Side-chain substitutions in a minibinder for a bacterial CENP-V/GFA protein

Our starting design is a 64-residue minibinder that lays two helices against a bacterial CENP-V/GFA domain-containing protein. The structures are all models, so every effect on binding is a prediction, not a measurement.

Target: MPLYEGRCHCGALTLSYTTASEPGAIQPRACDCSYCTRQGAMYVSDPAGSLSLAGEPRIYRQGEERAEFLSCGRCGVLLAVVHQQRGAVNVRCLERFAEFGSPVAVSPQQLSADEKVARWLANWTPLL

Starting binder: MSAKETEYLYNKMERRLYPRYGARFHRIAYRVLMRLIKETGKSLEELEEMFEEWFLELAEEEAQ

Co-folded model of the target and the binder:
């Protein structure tokens, strides 16, 4: 299964993401919420893949404190969003980002709390 | 359904169904969950039965 490596700007926080998808088939999801747009963040995930982080992230909880945004405590760059041992990767931090497909706009903020959880469970990547 | 019940049900159904359906499980399970979230007055056991029934239905439809 292909492995994609990523890091923050300073290197103190890194991640490894696995997915069966080839780079050109990976379509980042551009979330329209105010936090994600200010970050310029776009996400990928694969419920059949894996995600691991190395380093000590700073955690920012958003909404009803259900989603946790993991950034580098040293340089501030956002790497991932997580919930209950599943996560999505900010593709801006992946070294092969330029090879990925065109982003698609998504608006998860329109979902109810229960619908968001269902979306995360079904689409986000298991954390190792 | 509560978020905790949703997580419990999803994980249980994944263990049961993923061995047969692989990655298809997640796509189909999402469609099932979006319907089940609207159910009220059901026990967790009833929700499990509905999940599997609807899942198998949707899986069969995909095969056609």

The site centers on a target helix that includes Ala113 through Asn123. From the binder's first helix, Glu7 hydrogen-bonds to target His83, Tyr10 hydrogen-bonds to the Leu121 backbone, and Glu14 forms a salt bridge with Arg86. From its second, Tyr30, Leu33, Met34 and Ile37 line the target helix, while His26 meets a loop at Pro47. Substitutions are always in the binder, and each variant is built from and compared with the incumbent, the best design so far.

1. We begin with p.Ala3Val, in the first helix, where alanine only grazes target Arg66, Asp114 and Val117. The variant comes out far ahead in the prediction and becomes the incumbent. Valine settles against Arg66, Ala113 and Val117, probably because its branched, nonpolar side chain fills space that a methyl group leaves open.

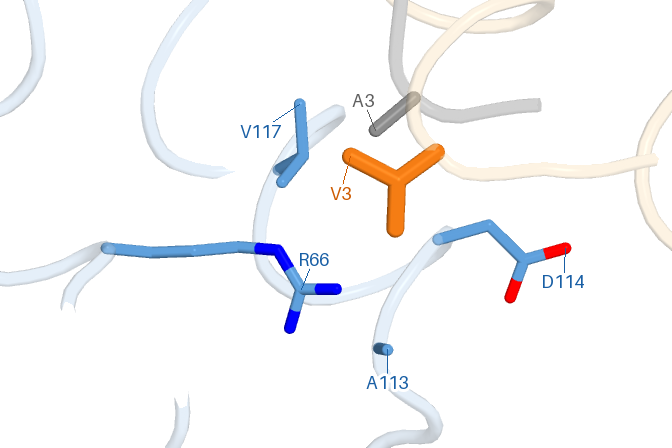
p.Ala3Val beside target Arg66, Ala113, Asp114 and Val117, with the old side chain gray, the new one orange and target residues blue. Throughout, dashed lines are the polar contacts of just the one model drawn; the description keeps to bonds found in a majority of the models.

2. Next is p.Glu7Tyr/p.Tyr10Leu/p.Met34Arg. Glu7 and Tyr10 supply their hydrogen bonds and both touch target Leu121, while Met34 rests on Glu115. This is a much poorer predicted binder, with no reliable placement on the target. Losing both hydrogen-bonding residues may matter, but we cannot separate the three substitutions.

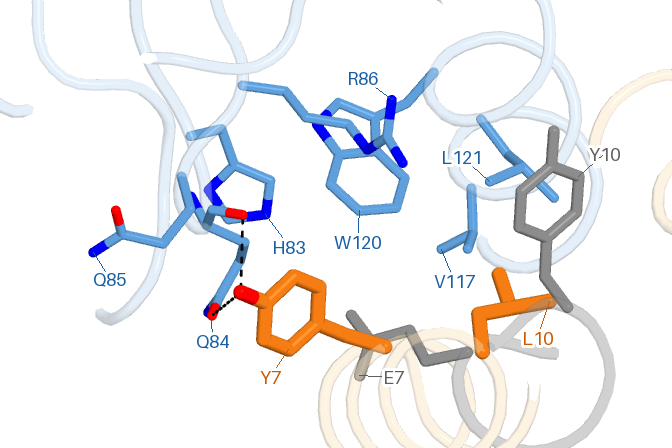
p.Glu7Tyr and p.Tyr10Leu near target His83, Gln84, Arg86 and Leu121.

3. With p.Tyr30Asp we turn to a second-helix ring that covers target Ala118, Arg119 and Ala122. The modelled interface deteriorates. Aspartate gains a salt bridge to Arg119 and a hydrogen bond to Asn123, and binder Met34 now touches Arg119, but position 30 loses Ala118. The polar gains apparently do not repay the lost nonpolar cover.

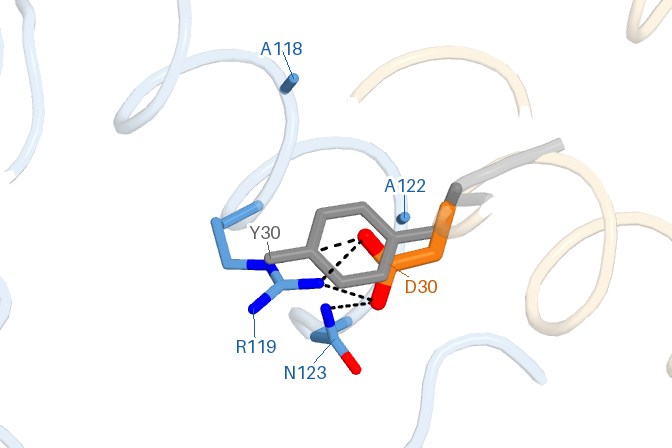
p.Tyr30Asp with target Ala118, Arg119, Ala122 and Asn123.

4. The substitution p.Glu14Asp shortens the acid paired with target Arg86. We expect a weaker binder. The salt bridge survives, so the contacts alone do not explain this; aspartate may reach less comfortably, and it generally favors helices less than glutamate does.

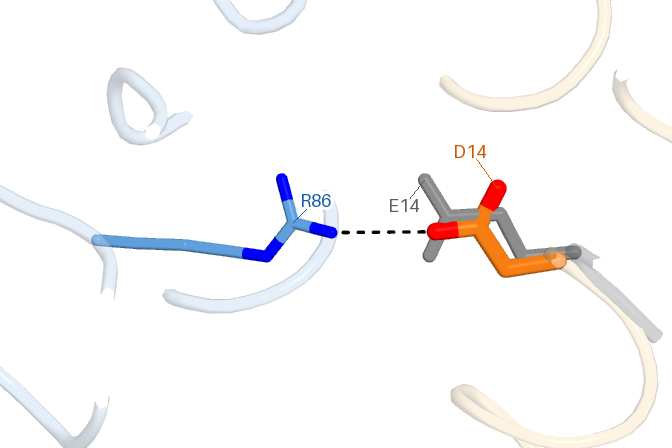
p.Glu14Asp opposite target Arg86.

5. Now consider p.Val3Ile/p.Glu7Met/p.Glu14Arg. Val3 sits against target Arg66, Ala113 and Val117, Glu7 bonds to His83, and Glu14 pairs with Arg86. The variant falls far behind in the prediction, and its position is uncertain. Removing both acids plausibly costs their polar interactions, though no single substitution can be blamed.

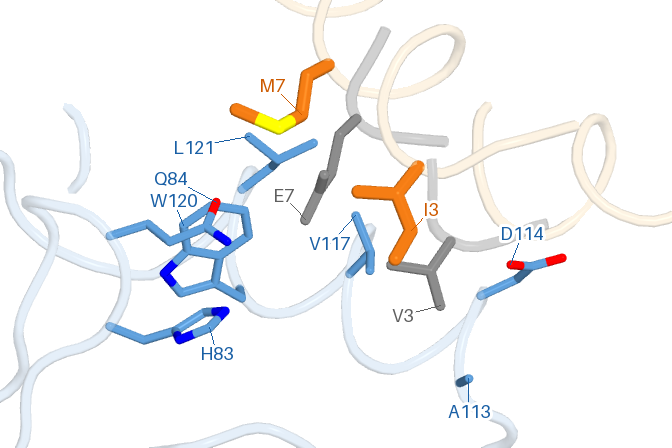
p.Glu7Met and p.Val3Ile near target His83, Ala113, Val117 and Leu121.

6. In p.Tyr30Phe, the ring over target Ala118, Arg119 and Ala122 loses just its hydroxyl. The result is a poorer predicted binder. Phenylalanine touches the same residues, and the contacts offer no explanation for the difference.

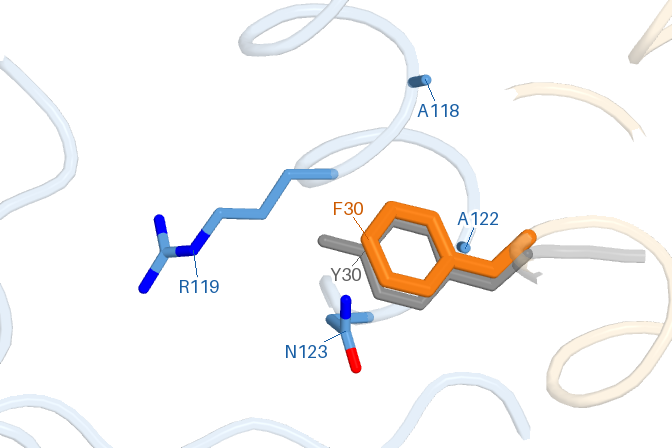
p.Tyr30Phe with target Ala118, Arg119, Ala122 and Asn123.

7. Take p.Met1Ala/p.Thr6Asn/p.Ile37Met. Met1, at the binder's tip, brushes target Asp114; Thr6, in the first helix, touches Ala118; and Ile37 lies against Asp114 and Glu115. This variant is expected to be a much weaker binder, and no dependable pose emerges. Polar asparagine may suit Ala118 badly, but the other substitutions could also contribute.

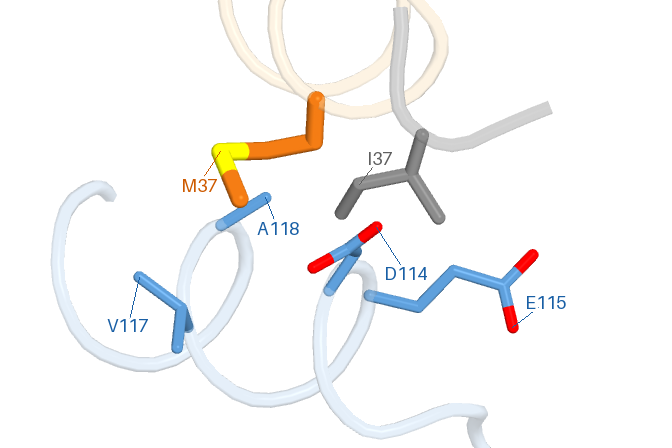
p.Ile37Met near target Asp114, Glu115, Val117 and Ala118.

8. With p.Thr6Val, the residue touching target Ala118 trades a hydroxyl for a methyl. The modelled interface improves, and we carry Val6 forward alongside Val3. Valine keeps Ala118 and adds contact with Asp114. The shape hardly changes, so the likely benefit is a fully nonpolar side chain against the target helix.

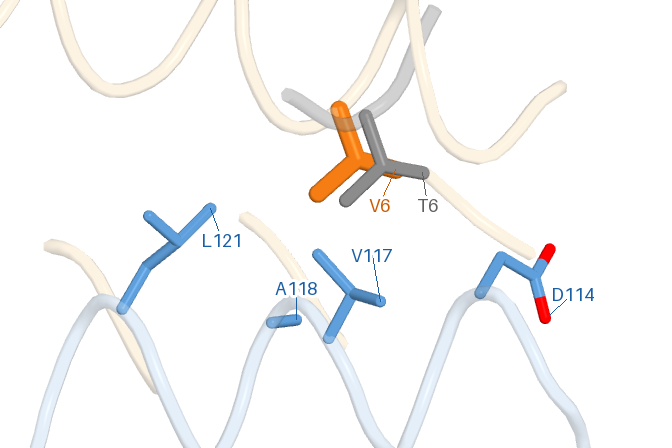
p.Thr6Val facing target Asp114, Val117, Ala118 and Leu121.

9. On the second helix, p.Met34Leu replaces the methionine resting on target Glu115. The prediction is essentially unchanged, and the incumbent stays. Leucine only skims Glu115, suggesting that this contact contributes little.

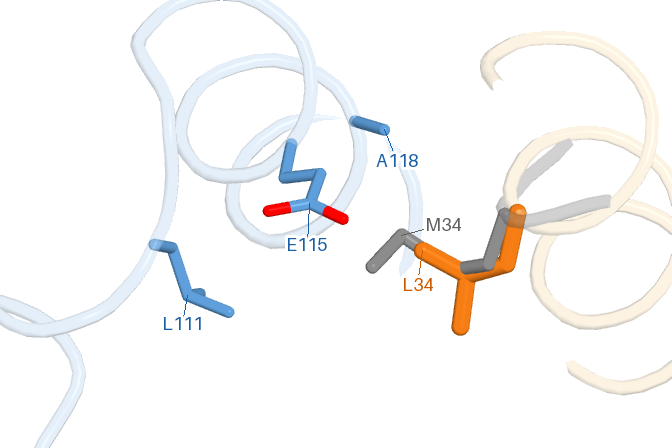
p.Met34Leu near target Leu111, Glu115 and Ala118.

10. In p.Tyr30Leu, an aliphatic side chain replaces the ring covering target Ala118, Arg119 and Ala122. The variant comes out about level in the prediction, so we keep tyrosine. Leucine maintains those contacts, implying that neither ring nor hydroxyl is essential. Why it fares better than phenylalanine, tested before Val6 arrived, is unclear.

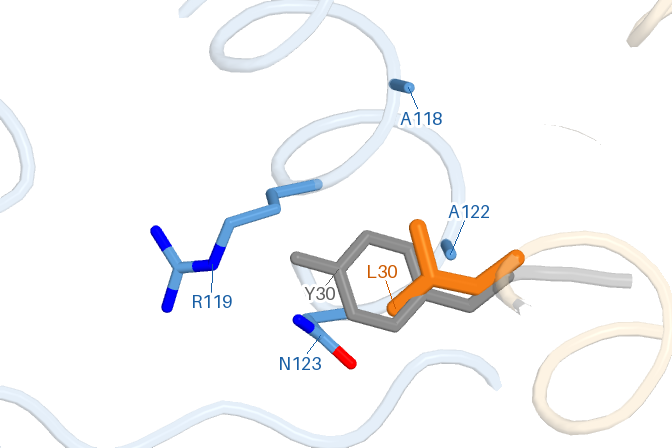
p.Tyr30Leu with target Ala118, Arg119, Ala122 and Asn123.

11. We move to p.Val6Ile/p.Tyr18Phe/p.Tyr30Lys. Val6 touches target Asp114 and Ala118, Tyr18 has no consistent target partner, and Tyr30 covers its patch around Arg119. Here we have a far poorer predicted binder, without a trustworthy placement. Isoleucine might crowd the site, or lysine might repel Arg119; neither is isolated.

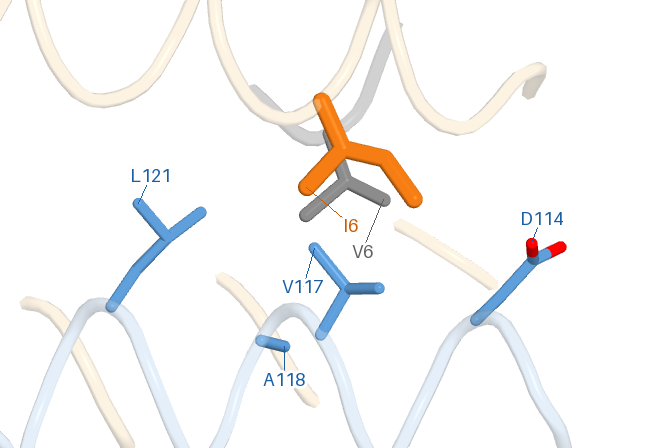
p.Val6Ile facing target Asp114, Val117, Ala118 and Leu121.

12. The single substitution p.Val6Ala trims the side chain against target Asp114 and Ala118. The modelled interface deteriorates sharply, leaving no well-defined pose. Alanine is nonpolar and favors helices, so the likely problem is lost bulk: this spot seems to need filling.

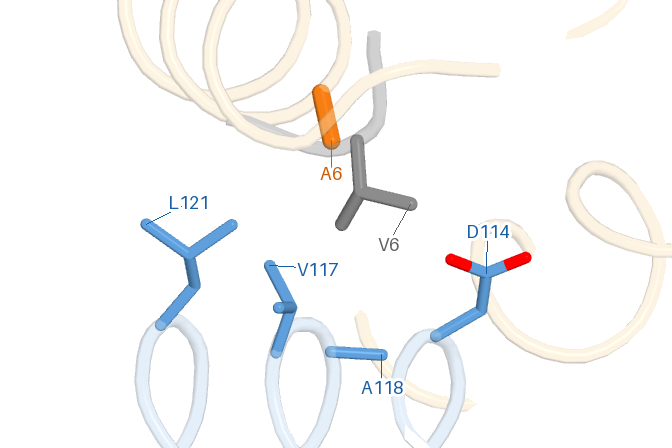
p.Val6Ala facing target Asp114, Val117, Ala118 and Leu121.

13. With p.Glu14Arg alone, we reverse the charge that pairs with target Arg86. This one comes out behind in the prediction. The salt bridge gives way to two nearby positive charges, which probably repel. The setback is smaller than in variant 5, hinting that the other substitutions there also mattered.

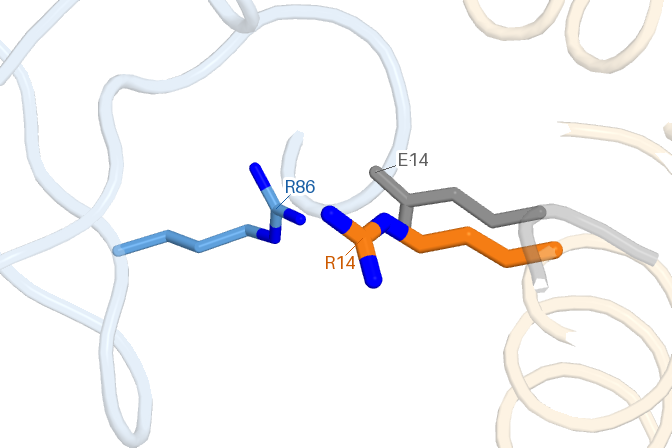
p.Glu14Arg opposite target Arg86.

14. Next comes p.Val6Trp/p.Glu7His/p.Ile37Met. Val6 touches target Asp114 and Ala118, Glu7 hydrogen-bonds to His83 and Gln84 in the incumbent, and Ile37 meets Asp114 and Glu115. The expectation is a weaker binder. Histidine keeps the His83 bond and methionine meets Asp114 and Ala118, but tryptophan makes only glancing contacts. Binder Val3 loses Ala113, and Tyr10 loses its hydrogen bond. The bulky ring may displace the first helix, although its effect is not isolated.

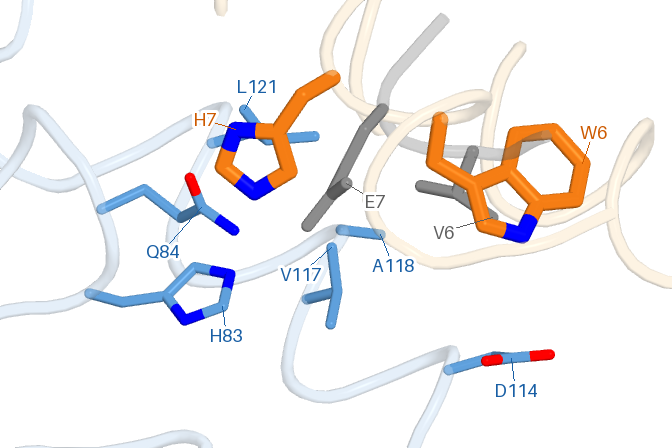
p.Glu7His and p.Val6Trp near target His83, Gln84, Asp114, Ala118 and Leu121.

15. Now take p.Tyr10Phe/p.Asn11Phe/p.His26Asn. Tyr10 bonds to the target's Leu121 backbone and touches Leu121 and Ala122, Asn11 has no steady partner, and His26 meets Pro47. This is a better predicted binder, and all three substitutions enter the incumbent. Phe10 gives up the hydrogen bond but keeps both neighbors and adds Arg86. Phe11 reaches Gln84 and Leu121, Asn26 retains Pro47, and Glu7 now touches Gln84 without hydrogen-bonding to it. Wider nonpolar cover around Leu121 is a plausible reason, but the credit belongs to the set.

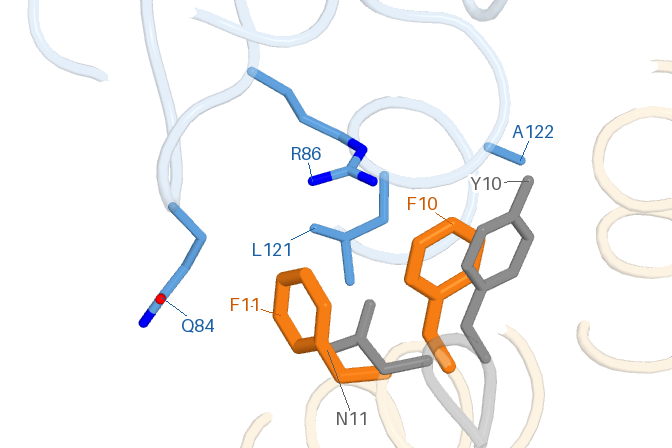
p.Tyr10Phe and p.Asn11Phe with target Gln84, Arg86, Leu121 and Ala122.

16. Consider p.Met1Arg/p.Glu7Trp/p.Glu14Trp. Met1 brushes target Asp114, Glu7 bonds to His83 while touching Gln84, Val117 and Leu121, and Glu14 pairs with Arg86. The variant lands far behind in the prediction, with no convincing pose. Large rings in place of both acids may sacrifice polar partners and crowd the interface, though we cannot apportion the loss.

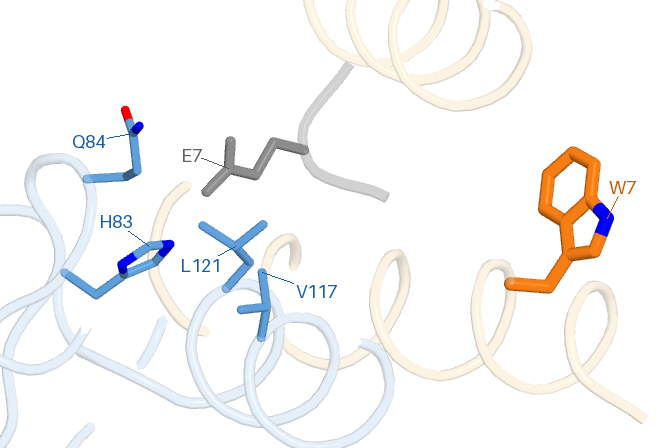
p.Glu7Trp, with the variant laid onto the earlier design's pose, near target His83, Gln84, Val117 and Leu121.

The best design overall is variant 15, which carries p.Ala3Val/p.Thr6Val/p.Tyr10Phe/p.Asn11Phe/p.His26Asn. It is expected to be a much stronger binder than the start, and its interface is modelled with confidence.

Final binder: MSVKEVEYLFFKMERRLYPRYGARFNRIAYRVLMRLIKETGKSLEELEEMFEEWFLELAEEEAQ

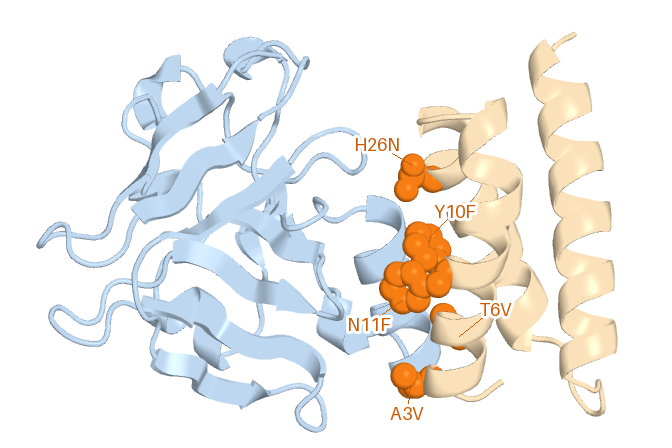
The whole final complex, with the target pale blue, the binder pale orange and side chains that differ from the start as orange spheres.

So what does this target want? The predictions favor compact, branched, nonpolar side chains at binder positions 3 and 6, where valines meet the target helix around Ala113, Val117 and Ala118. They also favor phenylalanines at 10 and 11 around target Leu121, though these are tested only together and with Asn26.

Beside that surface, the predictions favor glutamate at binder position 14, opposite target Arg86. Glu7 keeps its bond to target His83, and every variant replacing it falls behind, but always with other substitutions present. On the binder's second helix, tyrosine or leucine suits position 30 over target Ala118, Arg119 and Ala122, while 34 accepts methionine or leucine. Leu33 and Ile37 complete the contact, although neither is tested alone.

The predictions argue against alanine and possibly very large rings at binder position 6, aspartate or arginine at 14, and aspartate or phenylalanine at 30. Above all, they favor a snug nonpolar fit along the target helix, which an added salt bridge does not necessarily replace.